# Mutating a nanobody against a NIPSNAP protein

The target is a bacterial NIPSNAP domain-containing protein. Its binding site spans helices and strands, mixing charged side chains with aromatic ones.

Target sequence: MIAQLRTYTINKGMMDDWLKVFREDIVPLCRSMGIGVESAWVNDEGTQFTWIRTFEDAEDIERKEAAMYGSEWWDENVTMVRSHLAHREFTVVNPVEFE

Starting nanobody: QVQLVETGGGLVQPGGSLRLSCTASGFTHKLGLMNWVRQAPGKGLEWLSGITIIAGYTYYADSVKGRFTISRDNAKNTLYLQMNSLQPDDTAVYFCAKGQQYFGDYDDPLEALDYWGQGTQVTVSS

All structures and binding outcomes here are predictions, with no affinity measurements behind them. Residues are numbered sequentially along each chain, not by an antibody scheme. Each step mutates the best binder so far, called the reference, and is judged against it.

## Step 1

Binder Ala55 in CDR2 makes a backbone hydrogen bond to target Glu62. In CDR3, Tyr102 rests against target Glu65 and Tyr69, while Tyr106 has no lasting contact. Does combining p.Ala55Leu, p.Tyr102Phe and p.Tyr106Phe help, hurt or do neither?

It is predicted to help, and becomes the reference. Leu55 keeps the bond and lies against target Glu59, Glu62 and Arg63. Phe102 retains target Tyr69, and the Phe106 backbone bonds to target Arg82. Leucine may bury the nonpolar stems of its charged neighbours, but no mutation can be credited alone.

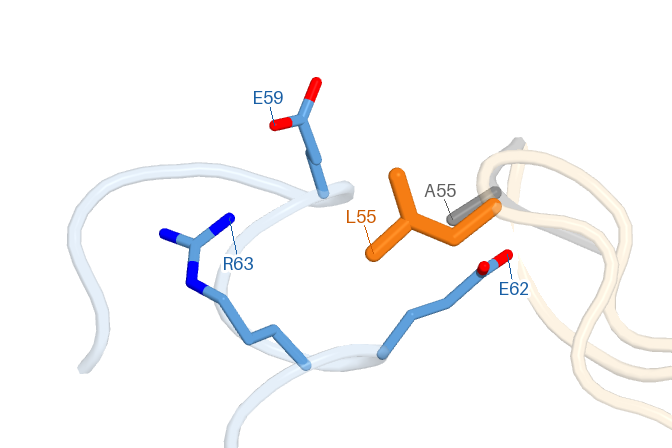
Mutation p.Ala55Leu, with the old side chain gray, the new one orange, and target Glu59, Glu62 and Arg63 blue. The close-ups each come from a single predicted structure, whose polar contacts are dashed; the text counts only contacts that most of the models share.

## Step 2

Binder Gln101 touches target Phe90 and hydrogen-bonds to its backbone. Is p.Gln101Tyr positive, negative or null for affinity?

Most likely null, by prediction, so the reference stands. Tyrosine meets Phe90 without the bond; ring contact perhaps offsets that loss.

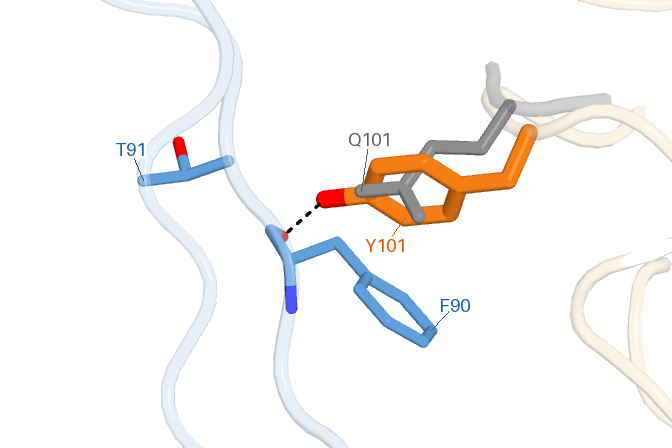
Mutation p.Gln101Tyr beside target Phe90 and Thr91.

## Step 3

The backbones of binder Ile53 and Leu55 bond to target Glu62. Leu55 also covers target Glu59, Glu62 and Arg63, and Tyr57 touches target Ala66. Do p.Ile53Leu, p.Leu55Val and p.Tyr57Arg together give better affinity than the reference has?

No, predicted affinity is far poorer. Leu53 only grazes Glu62, Val55 contacts Glu62 alone, and Arg57 still meets Ala66. Binder Phe106 also loses its bond to target Arg82. CDR2 probably fits less closely, though the blame cannot be divided.

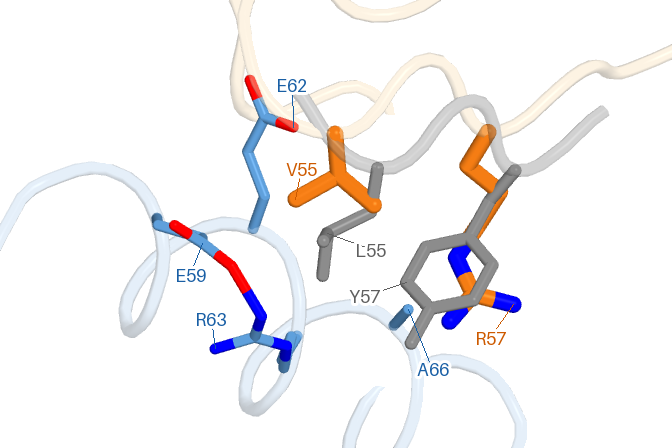
Mutations p.Leu55Val and p.Tyr57Arg with target Glu59, Glu62, Arg63 and Ala66.

## Step 4

Binder Phe106 bonds through its backbone to target Arg82. Is p.Phe106Gln helpful, harmful or neutral?

It is computed to be neutral, and is not kept. Glutamine merely brushes target Arg82 and Arg88, suggesting that neither the ring nor that bond is essential.

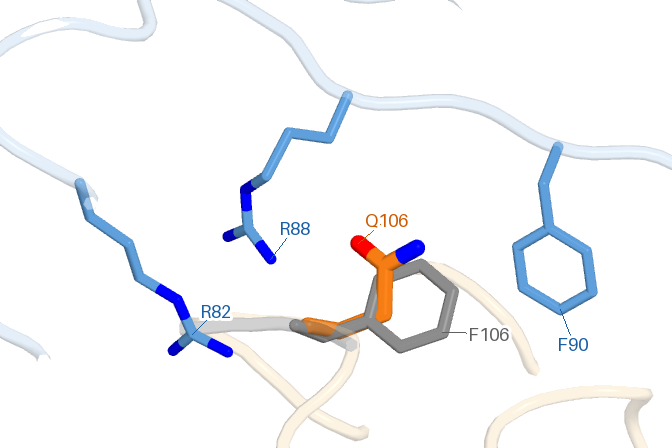
Mutation p.Phe106Gln near target Arg82, Arg88 and Phe90.

## Step 5

Binder Gly32 skims target Glu62, and Tyr57 touches target Ala66. Binder Asp105, though near the like charge of target Glu65, forms salt bridges with the target's Arg6 and Arg53, hydrogen-bonds to its Tyr69 and Arg88, and sits against its Tyr69 and Phe90. Is combining p.Gly32Pro, p.Tyr57Glu and p.Asp105Tyr positive, negative or null?

Most likely strongly negative, as modelled. No reliable binding arrangement emerges, so new contacts cannot be described. Losing the aspartate's salt bridges is a plausible cause, but proline or glutamate could also contribute.

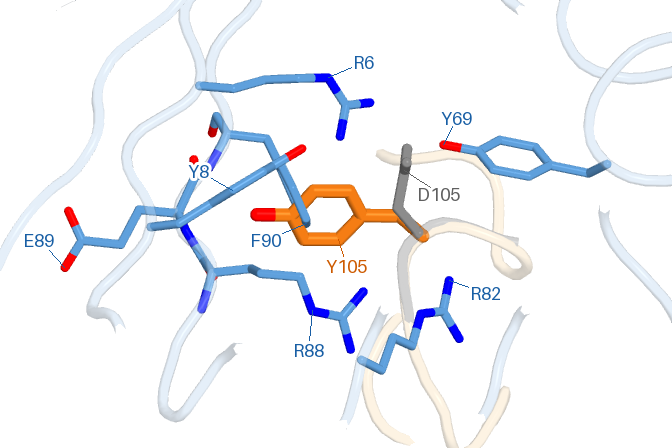
Mutation p.Asp105Tyr, laid onto the reference pose, among target residues including Arg6, Tyr69, Arg88 and Phe90.

## Step 6

Binder Gln101 still contacts target Phe90 and bonds to its backbone. Does p.Gln101His improve on the reference's affinity?

Yes, predicted affinity is better, and this becomes the reference. Histidine leans on Phe90 without the hydrogen bond. Its smaller ring may fit better than tyrosine's, although the contacts do not explain the difference.

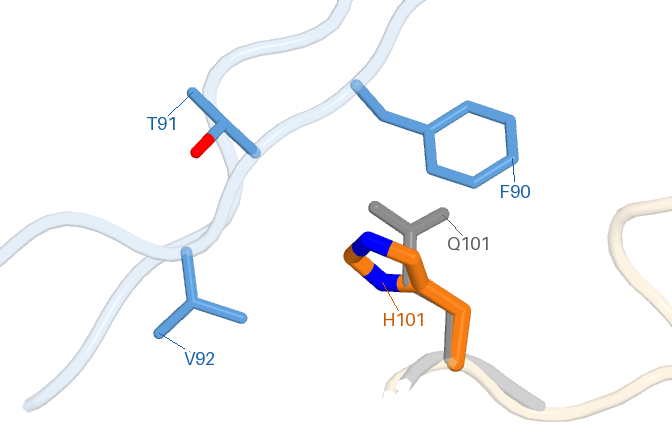
Mutation p.Gln101His beside target Phe90, Thr91 and Val92.

## Step 7

Binder Ile54 nestles against target Ala58, Glu59 and Glu62, with a backbone bond to Glu62. Does p.Ile54Phe help, hurt or do neither?

Neither, by prediction, so isoleucine stays. Phenylalanine makes the same contacts, and its extra bulk apparently adds little.

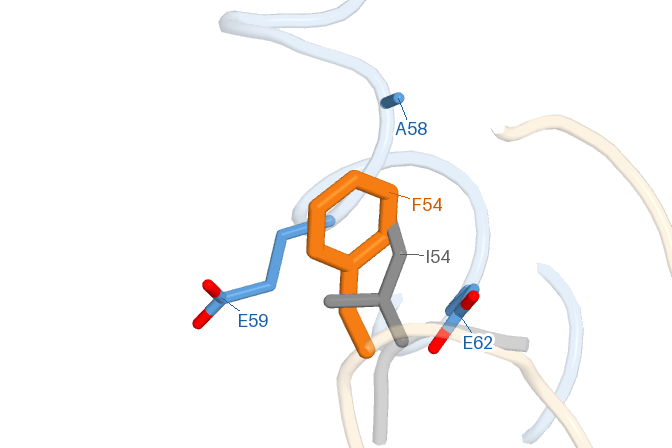
Mutation p.Ile54Phe against target Ala58, Glu59 and Glu62.

## Step 8

With binder Ile54 still on target Ala58, Glu59 and Glu62, is p.Ile54Leu positive, negative or null for affinity?

The computed effect is most likely negative. Leucine preserves the contacts, and binder Tyr57 gains one with Glu62, so contacts do not explain the decline. Since phenylalanine is tolerated, exact shape may matter beyond hydrophobicity.

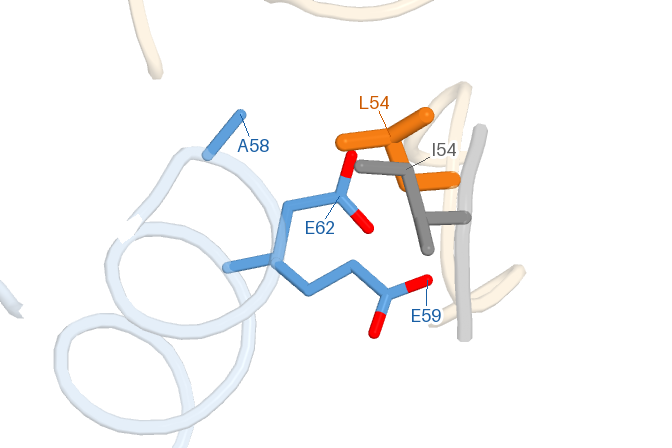
Mutation p.Ile54Leu against target Ala58, Glu59 and Glu62.

## Step 9

In the current reference, binder Phe106 touches target Phe90 and bonds through its backbone to target Arg82. Does p.Phe106Gly give better affinity?

No, modelled affinity is poorer. Glycine's backbone bonds to target Arg82 and Arg88, and binder Tyr57 reaches target Glu62, but binder positions 105 and 106 both leave Phe90. Because glutamine is tolerated, added loop flexibility seems a likelier cause than the missing ring alone.

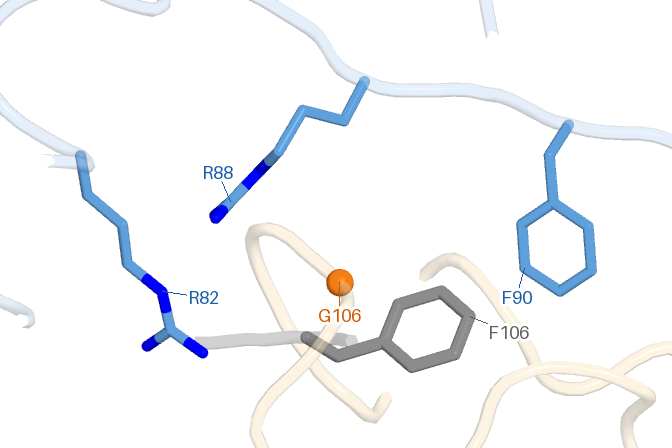
Mutation p.Phe106Gly near target Arg82, Arg88 and Phe90.

## Step 10

Binder Asp107 forms salt bridges with target Arg82 and Arg88. Is p.Asp107Gln helpful, harmful or neutral?

It is predicted to be harmful. Glutamine scarcely reaches either arginine. Binder Asp105 also loses its bridge to target Arg53, and Phe106 leaves target Phe90. The negative charge probably secures this stretch of CDR3 on a basic patch.

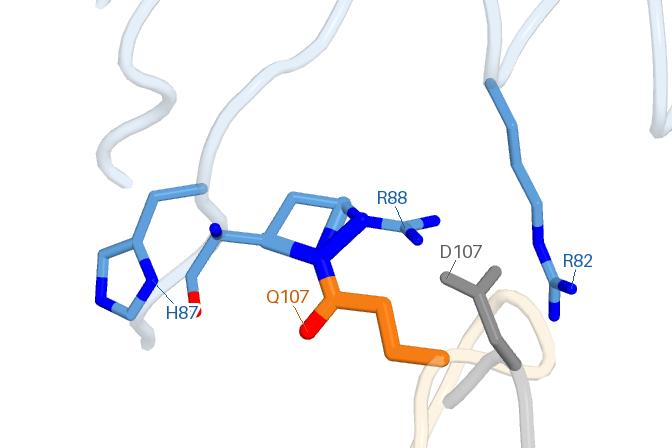
Mutation p.Asp107Gln with target Arg82, His87 and Arg88.

## Step 11

Binder Gly104 offers only a backbone hydrogen bond to target Arg82. Is p.Gly104Arg positive, negative or null?

Most likely positive, by prediction, and it becomes the reference. Arginine keeps that bond, lies against target Tyr69, hydrogen-bonds to its backbone and forms a salt bridge with target Asp75. The long, positively charged side chain seems to engage surface that glycine leaves unused.

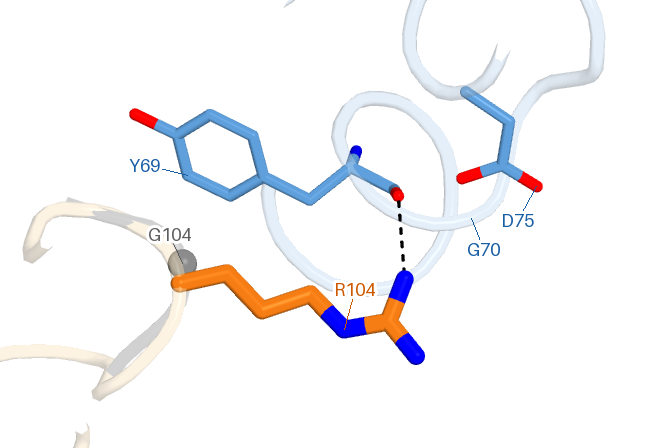
Mutation p.Gly104Arg with target Tyr69, Gly70 and Asp75.

## Step 12

Binder Ile53 contacts target Glu62 through a backbone bond alone. Does p.Ile53Arg improve on the reference's affinity?

No, computed affinity is far poorer. The bond survives and binder Leu31 picks up target Ile61, but His101 loses contact with target Thr91, and Asp105 its bridge to target Arg53. These indirect changes suggest that isoleucine helps position the binder's loops.

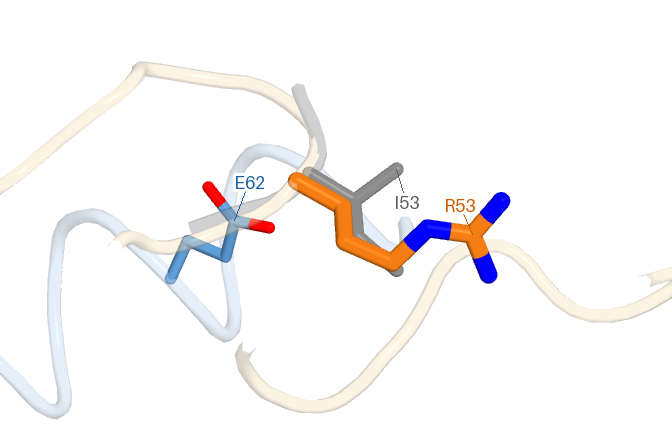
Mutation p.Ile53Arg near target Glu62.

## Step 13

Binder Gly56 grazes target Glu62, Asp105 pairs with target Arg6 and Arg53 within its wider network, and Phe106 touches target Phe90. Does combining p.Gly56Pro, p.Asp105Asn and p.Phe106Leu help, hurt or do neither?

It hurts predicted binding. Pro56 makes no stable contact, Asn105 trades salt bridges for hydrogen bonds and adds one to target Glu65, and the Leu106 backbone bonds to target Arg82. Binder Thr52 loses its bond to target Glu62, His101 leaves target Thr91, and Asp107 loses its bridge to target Arg82. Lost charge or a constrained CDR2 could be responsible; neither is tested alone.

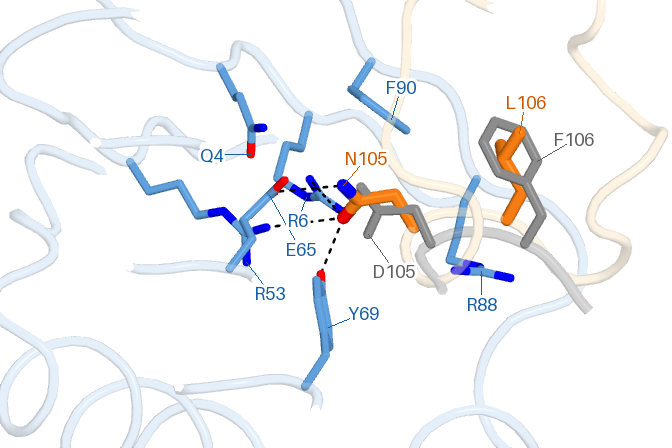
Mutations p.Asp105Asn and p.Phe106Leu among target residues including Arg6, Arg53, Glu65, Tyr69 and Phe90.

## Step 14

Binder Tyr59 skims target Ala66, Arg104 engages target Tyr69, Asp75 and Arg82, and Phe106 meets target Phe90. Is combining p.Tyr59Met, p.Arg104Thr and p.Phe106Leu positive, negative or null?

The modelled effect is most likely strongly negative. Met59 has no persistent contact, Thr104 only rests on Tyr69, and Leu106 brushes Arg82. Binder His101 leaves target Thr91, although Asp105 gains a bridge to target Arg88 and Asp107 presses against target Arg82. Losing arginine's reach and charge plausibly matters, but the other mutations may too.

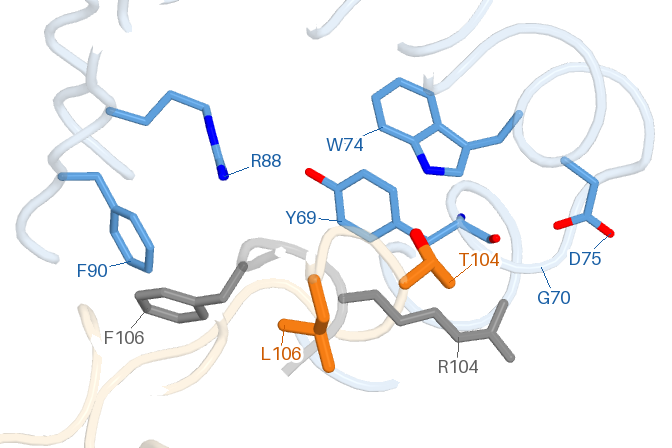
Mutations p.Arg104Thr and p.Phe106Leu among target residues including Tyr69, Asp75, Arg88 and Phe90.

## Step 15

Binder Ile53 bonds to target Glu62 through its backbone. Does p.Ile53Gly give better affinity than the reference has?

No, expected affinity is poorer. The bond remains, while binder Leu31, His101 and Asp105 change contacts just as in step 12. That both glycine and arginine do this supports a structural role for isoleucine.

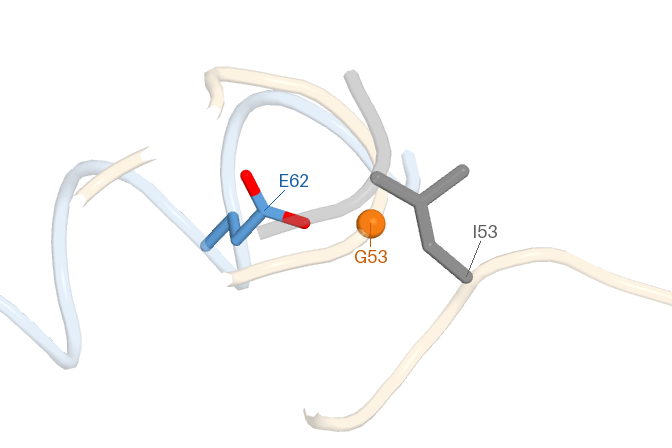
Mutation p.Ile53Gly near target Glu62.

## Step 16

Binder Tyr57 rests on target Ala66. Is p.Tyr57Val helpful, harmful or neutral?

Harmful, by prediction. Valine has no steady hold on the target, probably because it is too short to reach the helix.

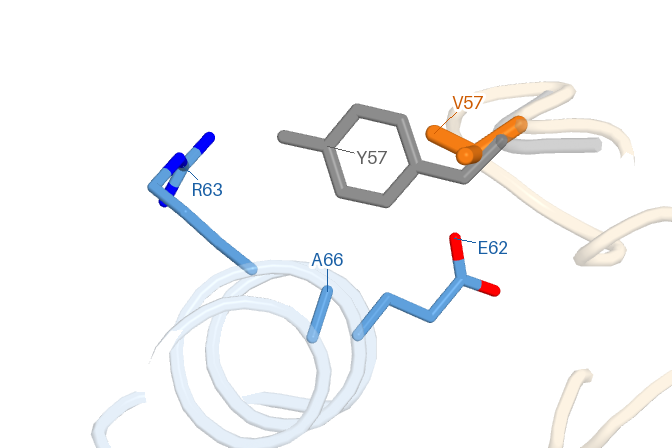
Mutation p.Tyr57Val with target Glu62, Arg63 and Ala66.

## Step 17

Binder Ile54 covers target Ala58, Glu59 and Glu62. Is p.Ile54Gly positive, negative or null for affinity?

Most likely negative, as computed. Glycine keeps only the backbone bond to Glu62, and binder Ile53 loses its own. Binder Tyr57 now meets target Glu62 and Arg63, apparently too little to offset the lost packing.

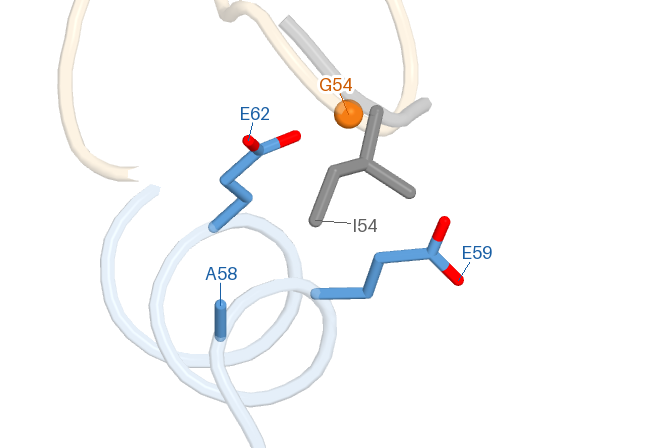
Mutation p.Ile54Gly with target Ala58, Glu59 and Glu62.

## What the target wants

The best design overall comes from step 11 and is predicted to bind far better than the starting nanobody. It carries p.Ala55Leu, p.Gln101His, p.Tyr102Phe, p.Gly104Arg and p.Tyr106Phe.

Final nanobody: QVQLVETGGGLVQPGGSLRLSCTASGFTHKLGLMNWVRQAPGKGLEWLSGITIILGYTYYADSVKGRFTISRDNAKNTLYLQMNSLQPDDTAVYFCAKGQHFFRDFDDPLEALDYWGQGTQVTVSS

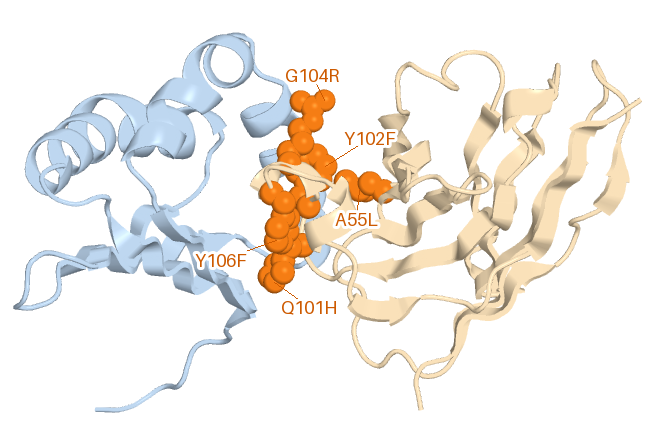
The final complex, with the target pale blue, the binder pale orange and the side chains that differ from the start as orange spheres.

In CDR2, the predictions favor backbone hydrogen bonds to target Glu62, surrounded by well-fitted, largely nonpolar side chains. Binder position 54 suits isoleucine or phenylalanine, Leu55 lies along the helix, Tyr57 reaches target Ala66, and Ile53 appears to support the loop.

In CDR3, they favor complementary charges: Arg104 for target Asp75, Asp105 for target Arg6 and Arg53, and Asp107 for target Arg82 and Arg88. Rings complete the surface, with His101 and Phe106 on target Phe90 and Phe102 on target Tyr69. Evidence for binder positions 55, 102 and 105 comes only from contacts and combined mutations.

The predictions argue against neutralizing those binder charges, placing glycine at 53, 54 or 106, introducing arginine at 53 or leucine at 54, and shortening Tyr57 to valine.